Fitting a minibinder to the Thermoprotei UPF0179 protein B6U76_04970

The surface this binder covers on B6U76_04970, a UPF0179 protein from Thermoprotei, is assembled from distant parts of the chain. Helices, strands and loops all contribute, placing aromatic and aliphatic side chains among charged ones. An 82-residue minibinder lies across this patch, and each candidate below makes one mutation in the best design so far. All structures and outcomes here are computational predictions, not experimental measurements.

Target sequence: MSSYIKEMMEMTENNIITLVPKAFARKGYKFVFEGKVSEECKECPLYNVCIKNLEVGRVYEIVNVRNKKHKCKVYGSEIVVVEVKEADIEALVKTSMAIEGAIISYSPVNCNEYSCPYFKLCKPLGVKPGDKYKIIRVLEKLKCSRGYSLTKVLLRRVRGF

Starting binder sequence: QLKEANEEEAKEIRKLMKENKEEVSTMKVKVDGKEYEIARILEDAYTYYLINGKIYWLPNYGHGPFNKKRVTELVKEVLESQ

Folding the sequences together gives this model.
Amino acid sequence: MSSYIKEMMEMTENNIITLVPKAFARKGYKFVFEGKVSEECKECPLYNVCIKNLEVGRVYEIVNVRNKKHKCKVYGSEIVVVEVKEADIEALVKTSMAIEGAIISYSPVNCNEYSCPYFKLCKPLGVKPGDKYKIIRVLEKLKCSRGYSLTKVLLRRVRGF
Amino acid sequence: QLKEANEEEAKEIRKLMKENKEEVSTMKVKVDGKEYEIARILEDAYTYYLINGKIYWLPNYGHGPFNKKRVTELVKEVLESQ
Repeated sequence: MSSYIKEMMEMTENNIITLVPKAFARKGYKFVFEGKVSEECKECPLYNVCIKNLEVGRVYEIVNVRNKKHKCKVYGSEIVVVEVKEADIEALVKTSMAIEGAIISYSPVNCNEYSCPYFKLCKPLGVKPGDKYKIIRVLEKLKCSRGYSLTKVLLRRVRGF
Repeated sequence: QLKEANEEEAKEIRKLMKENKEEVSTMKVKVDGKEYEIARILEDAYTYYLINGKIYWLPNYGHGPFNKKRVTELVKEVLESQ
């Protein structure tokens, strides 16, 4: 099976159904699942769809908005059924590891400079130590003010094992 | 905790707000007798706020109500940090 067909089948089968407030129900919007659950959520008949389908700390992208709506007591507003996927993540990695198609372990740069223009790329949302990622695209080489040789890449999480 | 955007990022977000006004939410709140106008835009996985002339950001947690209670809290946080 070609990688194109396999990727297409996996995308179709791996879309996750969840609920988001109507104000955020737009294709292309991304969010971090925080996982905060009130007692009302634990008893809600929608709990499995709203909460259990998502992993805490991951970034999701809305890929489709469905027409089905519900009222959420916690938000106090309409929530809308959406399809999401885990977002691909732009990140800086060591240039020596920036090989398209490679599977790497997440290895954050040891830098906590909040004022750095690359902060969000060095500390991207949704990555956790020990995770595996496929480099699906090598973008551009960047110079770090601390002397690191870094390259911006697009990461796709590899699950399992 | 709100993070202040750096100069280049703030310029980009202000441009984005100007070019995409339909995507910008705005609100006025009173804090200690003074009125503040706050604007918000969602970009990538982040929420950006224009508060008291500066751009701030947080991760977009997907539940962020844009109501007077929340916006008042954000304004107070900015004022205490200045």

Q: What does Glu9→Tyr do in the binder's first helix?

A: The calculation strongly disfavors it. Glu9 forms a salt bridge with the target's Lys120, whereas tyrosine offers that lysine a hydrogen bond without an opposite charge. The binder's Trp57 also stops resting against Lys120 and meets the target's Tyr114 instead. Both the lost charge pair and the altered packing may contribute, and Glu9 stays.

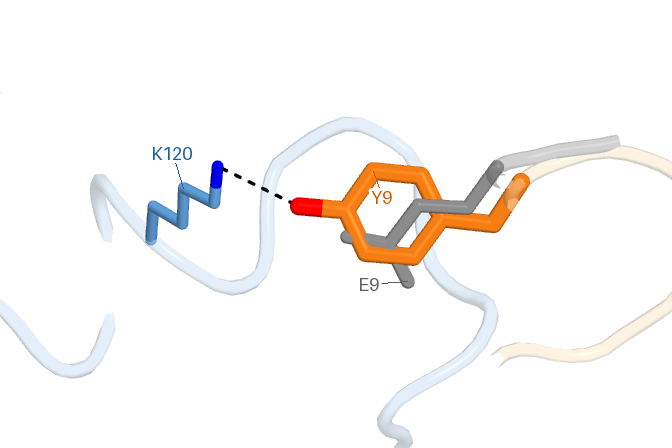
Glu9→Tyr beside the target's Lys120, with the old side chain in gray, the new one in orange and the target in blue. Dashes in these pictures mark polar contacts in a single prediction; some don't hold up in repeat predictions, and the text doesn't count them.

Q: How does Glu9→Gln fare at the same position?

A: This candidate is disfavored. Glutamine has nearly the shape of glutamate but is neutral, so the salt bridge to the target's Lys120 disappears and the side chain only grazes the target's Cys116. The binder's Asn6 gains a hydrogen bond to the backbone of the target's Ser115, apparently too little to compensate. With size almost unchanged, charge is the likely explanation.

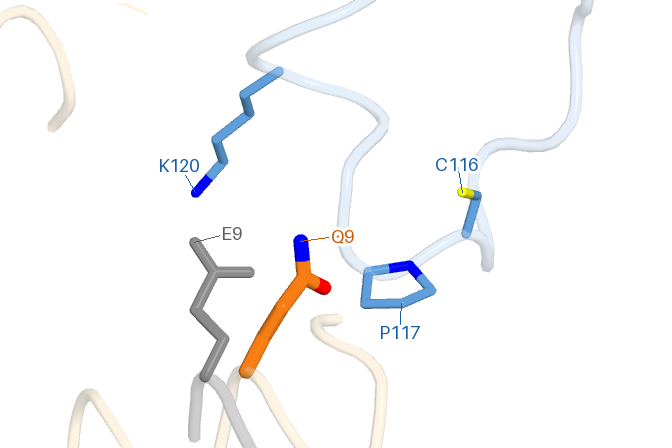
Glu9→Gln with the target's Cys116, Pro117 and Lys120.

Q: What follows from Pro59→Met in the binder's fourth strand?

A: It is heavily disfavored by the calculation. Proline's compact ring sits against the target's Leu125. With methionine, the binder cannot be placed reliably on the target, so there are no new contacts to interpret. One possibility is that a long, flexible side chain fits this space poorly, even though it is hydrophobic.

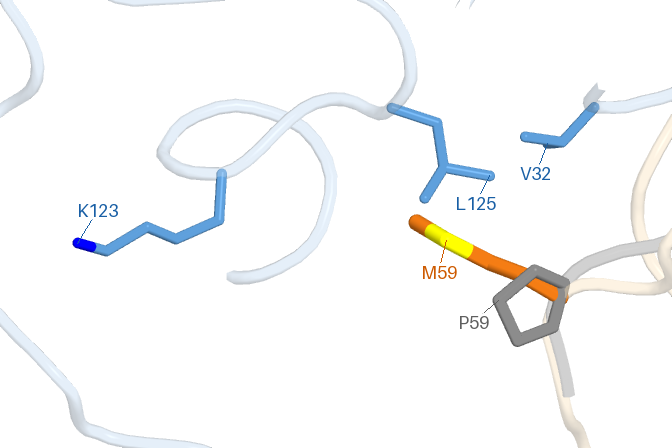
Pro59→Met laid onto the earlier design's pose, with the target's Val32, Lys123 and Leu125.

Q: What happens with Tyr46→Ile in the binder's third strand?

A: The mutation is disfavored by a wide margin. Tyr46 lies against the target's Lys120 and Leu125, where a flat ring can cover the hydrocarbon parts of both side chains. The isoleucine candidate yields no trustworthy arrangement of the complex. Its shorter, branched side chain may be unable to span the same two residues.

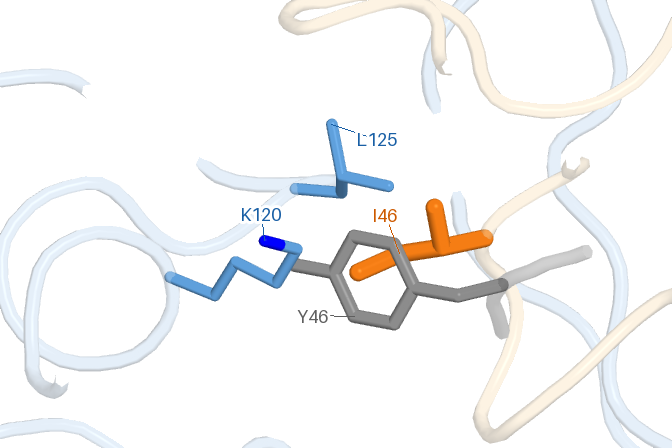
Tyr46→Ile with the target's Lys120 and Leu125.

Q: How does the design respond to Asn60→Ser, in the loop after the fourth strand?

A: The calculation has no real preference. Asn60 hydrogen bonds to the backbone of the target's Lys30 and touches its Phe31, while serine gives up both and meets the target's Phe24. The main-chain hydrogen bond to the target's Val32 survives, which may explain the tolerance. Elsewhere, the binder's Glu23 loses a hydrogen bond to the target's Tyr29 but settles against its Arg26, and the binder's His63 reaches the target's Phe33. With no net gain, Asn60 stays.

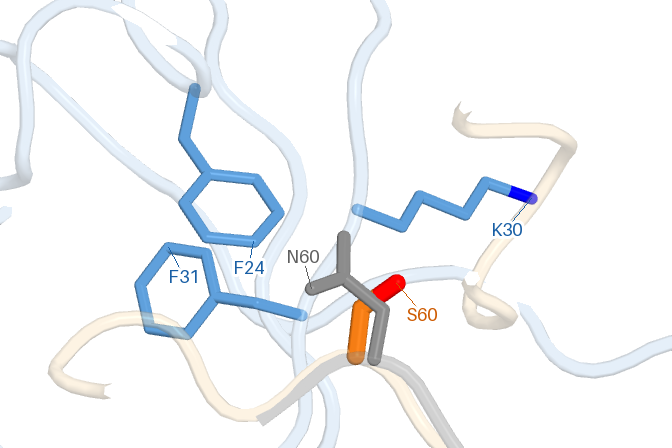
Asn60→Ser with the target's Phe24, Lys30 and Phe31.

Q: What about His63→Gln, further along that loop?

A: It comes out about even. His63 hydrogen bonds to the target's Glu34 and leans on its Tyr75. Glutamine keeps the tyrosine contact but drops the hydrogen bond, which suggests that this bond adds little. That is common where water can satisfy the same polar groups. Histidine is retained.

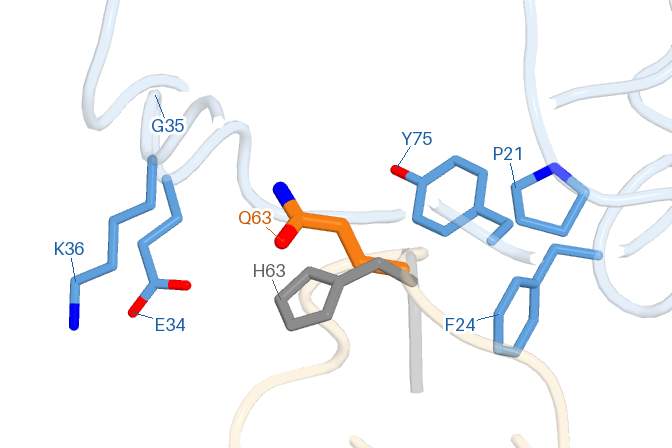
His63→Gln among target residues including Phe24, Glu34 and Tyr75.

Q: What is the effect of Gly64→Trp next door?

A: It is neither favored nor disfavored. Gly64 only brushes the target's Phe24, and tryptophan, for all its size, makes just glancing contact with Phe24 and the target's Glu34. A large ring generally needs a place to bury itself, and it seems to find none here. The mutation is not kept.

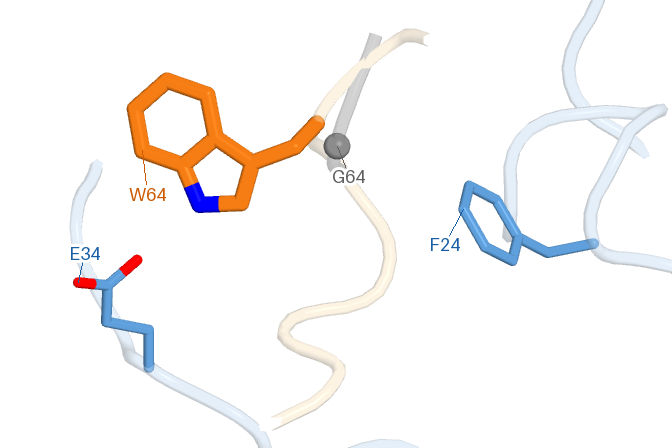
Gly64→Trp with the target's Phe24 and Glu34.

Q: And Gly64→Ser?

A: The result is essentially unchanged. Serine skims the target's Phe24 much as glycine does. Since a small polar side chain and a large aromatic one both leave the design about level, this loop position appears to contribute little to the interface. Gly64 remains.

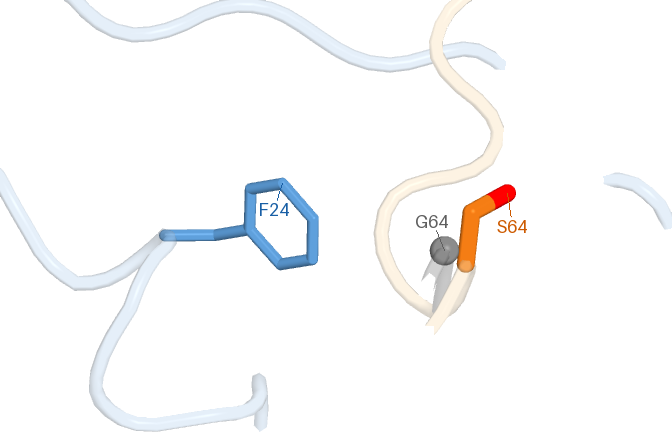
Gly64→Ser with the target's Phe24.

Q: Where does Tyr48→Met, in the binder's third strand, leave the design?

A: The calculation disfavors it sharply. Tyr48 makes a hydrogen bond to the target's Lys120. Methionine has neither the hydroxyl nor the rigid ring that positions it, and the modelled complex becomes too uncertain to read. The cost could come from the missing bond, from weaker support for neighboring binder residues, or from both.

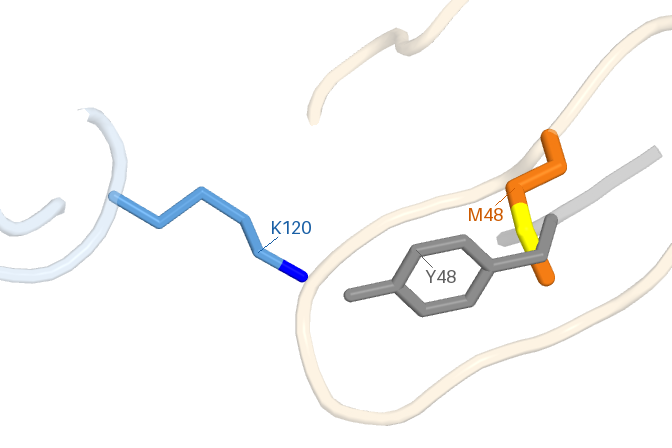
Tyr48→Met with the target's Lys120.

Q: Back in the first helix, what does Glu9→Lys do?

A: It is disfavored by the calculation. The salt bridge to the target's Lys120 gives way to two positive charges close together, which would be expected to repel. Tyrosine, glutamine and lysine all fall short of glutamate, pointing to the negative charge as the useful feature. Charge is probably not the whole story, however, since neutral tyrosine costs more than lysine.

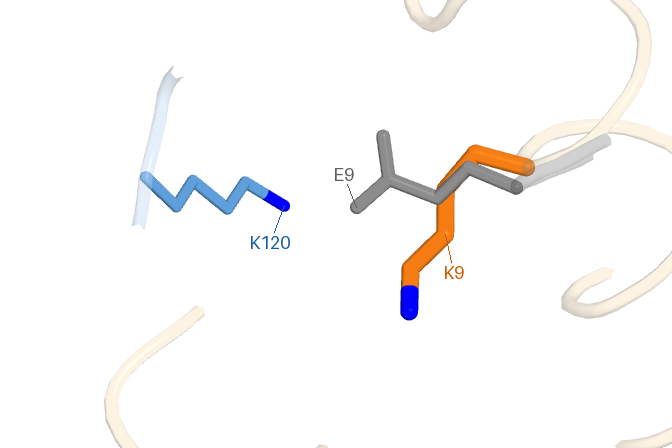
Glu9→Lys with the target's Lys120.

Q: How does Tyr46→Thr compare with the best design so far?

A: Threonine is strongly disfavored. The ring that covers the target's Lys120 and Leu125 is gone, and no dependable binding geometry emerges. Threonine and isoleucine both generally suit strands, so their shared outcome suggests that this position needs tyrosine's reach and broad face.

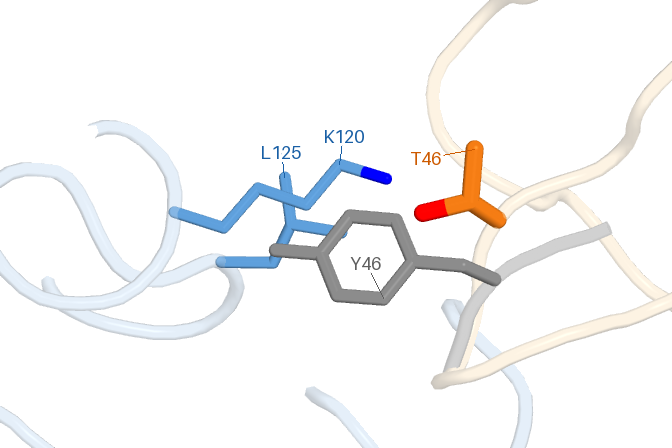
Tyr46→Thr with the target's Lys120 and Leu125.

Q: What comes of Tyr61→Arg, in the loop after the fourth strand?

A: The calculation disfavors this candidate. Tyr61 rests on the target's Val32 and Glu34. Arginine stays against Glu34 and adds a salt bridge to it, but loses the valine. A charge pair must compete with water, and here it seems to be worth less than the nonpolar contact it replaces.

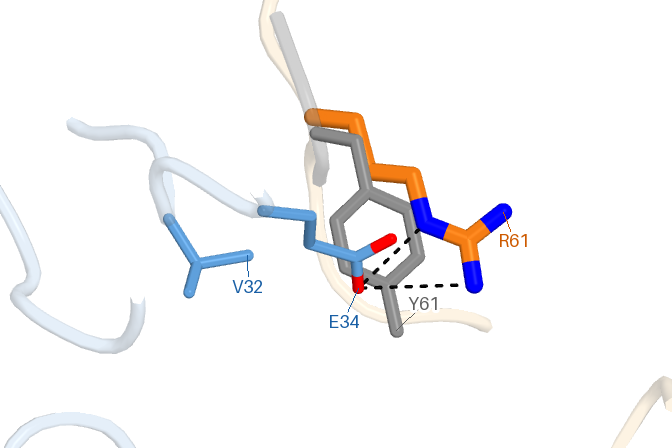
Tyr61→Arg with the target's Val32 and Glu34.

Q: What happens with Arg40→Val in the binder's second strand?

A: This mutation is favored, and it is carried forward in the best design so far. Arg40 has only a marginal contact with the target's Phe24, and valine has no consistent target partner, so contacts at this position do not explain the gain. Elsewhere, the binder's Asn6 gains a hydrogen bond to the backbone of the target's Ser115, the binder's Phe66 meets the target's Ala23, and the binder's Glu23 loses its hydrogen bond to the target's Tyr29. Valine may act indirectly by steadying the strand.

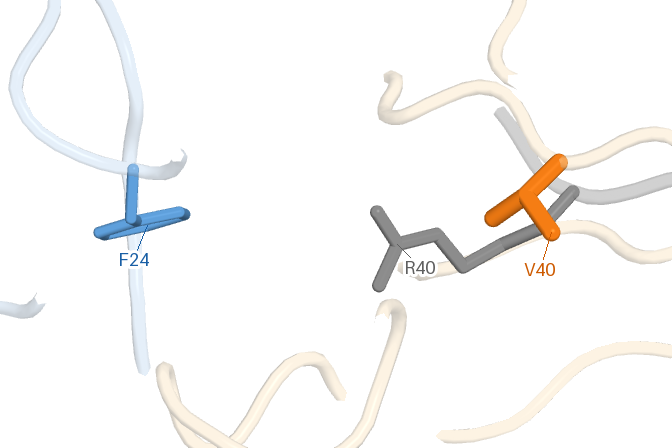
Arg40→Val with the target's Phe24.

Q: With Val40 in place, how does Trp57→Phe fare in the fourth strand?

A: It is disfavored by a large margin. Trp57 spans the target's Phe119 and Lys120, whereas the smaller phenylalanine reaches only the lysine. The binder's Lys3 picks up Phe119 and its Pro65 meets the target's Phe24, but these additions do not rescue the candidate. Being aromatic seems insufficient here, and tryptophan's larger double ring probably matters.

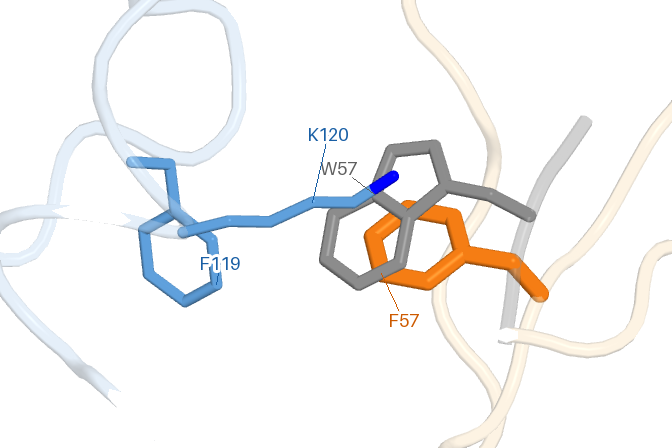
Trp57→Phe with the target's Phe119 and Lys120.

Q: What does Tyr48→Pro do in the third strand?

A: The calculation strongly disfavors it. The hydrogen bond to the target's Lys120 vanishes, proline finds no lasting contact, and the binder shifts on the target. The binder also loses the links from Glu9 to Lys120, from Asn6 to Ser115 and from Trp57 to Phe119. In the new position, its Lys3 and Tyr46 touch the target's Phe119 and its Ala45 touches the target's Val59. Proline lacks the backbone NH that strands use for pairing, so it may distort the sheet as well as removing the tyrosine.

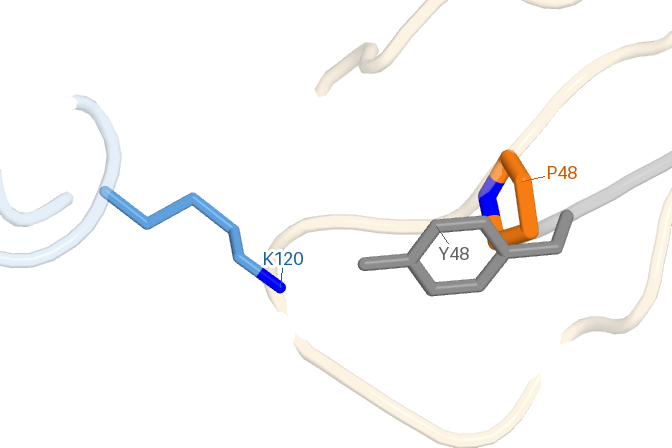
Tyr48→Pro with the target's Lys120.

Q: How does the design respond to Pro59→Val in the fourth strand?

A: Valine is strongly favored and is kept. It preserves proline's contact with the target's Leu125 and adds the target's Val32. The binder's Ala45 and Pro65 now meet the target's Phe31 and Phe24, respectively, while the binder's Asn60 leaves Phe31. The binder's Trp57 trades its contact with the target's Phe119 for a hydrogen bond to the target's Tyr114. Given methionine's poor showing, the likely advantage is a short, branched shape that suits both the strand and the available space.

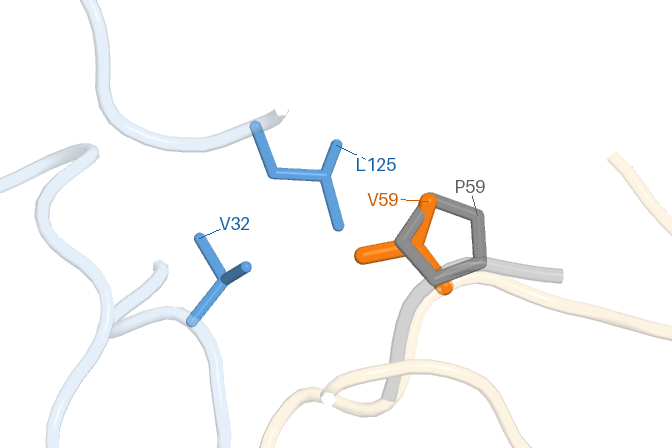
Pro59→Val with the target's Val32 and Leu125.

The best design overall is Arg40→Val/Pro59→Val. The calculation strongly favors it over the starting binder, and its interface is predicted with confidence.

Final binder sequence: QLKEANEEEAKEIRKLMKENKEEVSTMKVKVDGKEYEIAVILEDAYTYYLINGKIYWLVNYGHGPFNKKRVTELVKEVLESQ

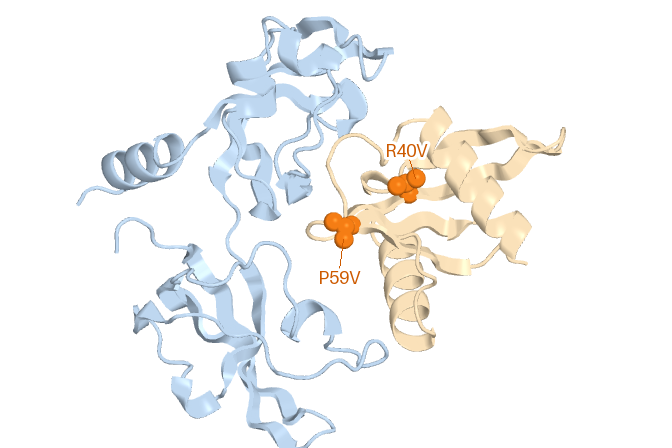
The final complex, with the target in pale blue, the binder in pale orange, and the binder's Val40 and Val59 as orange spheres.

The predictions favor a binder that surrounds the target's Lys120: a negative charge at position 9, a tyrosine ring at 46 that also covers the target's Leu125, a hydrogen-bonding tyrosine at 48, and a full tryptophan at 57. They favor a compact valine at 59 to span the target's Val32 and Leu125, tyrosine over arginine at 61, and valine over arginine at 40, where the benefit seems indirect. Binder positions 60, 63 and 64 tolerate the mutations tried, with 60 holding a main-chain hydrogen bond to the target's Val32.

The changes to avoid, according to the same predictions, are removing or reversing the charge at 9, shrinking the aromatic residues at 46, 48 and 57, putting a long methionine at 59, and giving up the nonpolar contact at 61 for a salt bridge.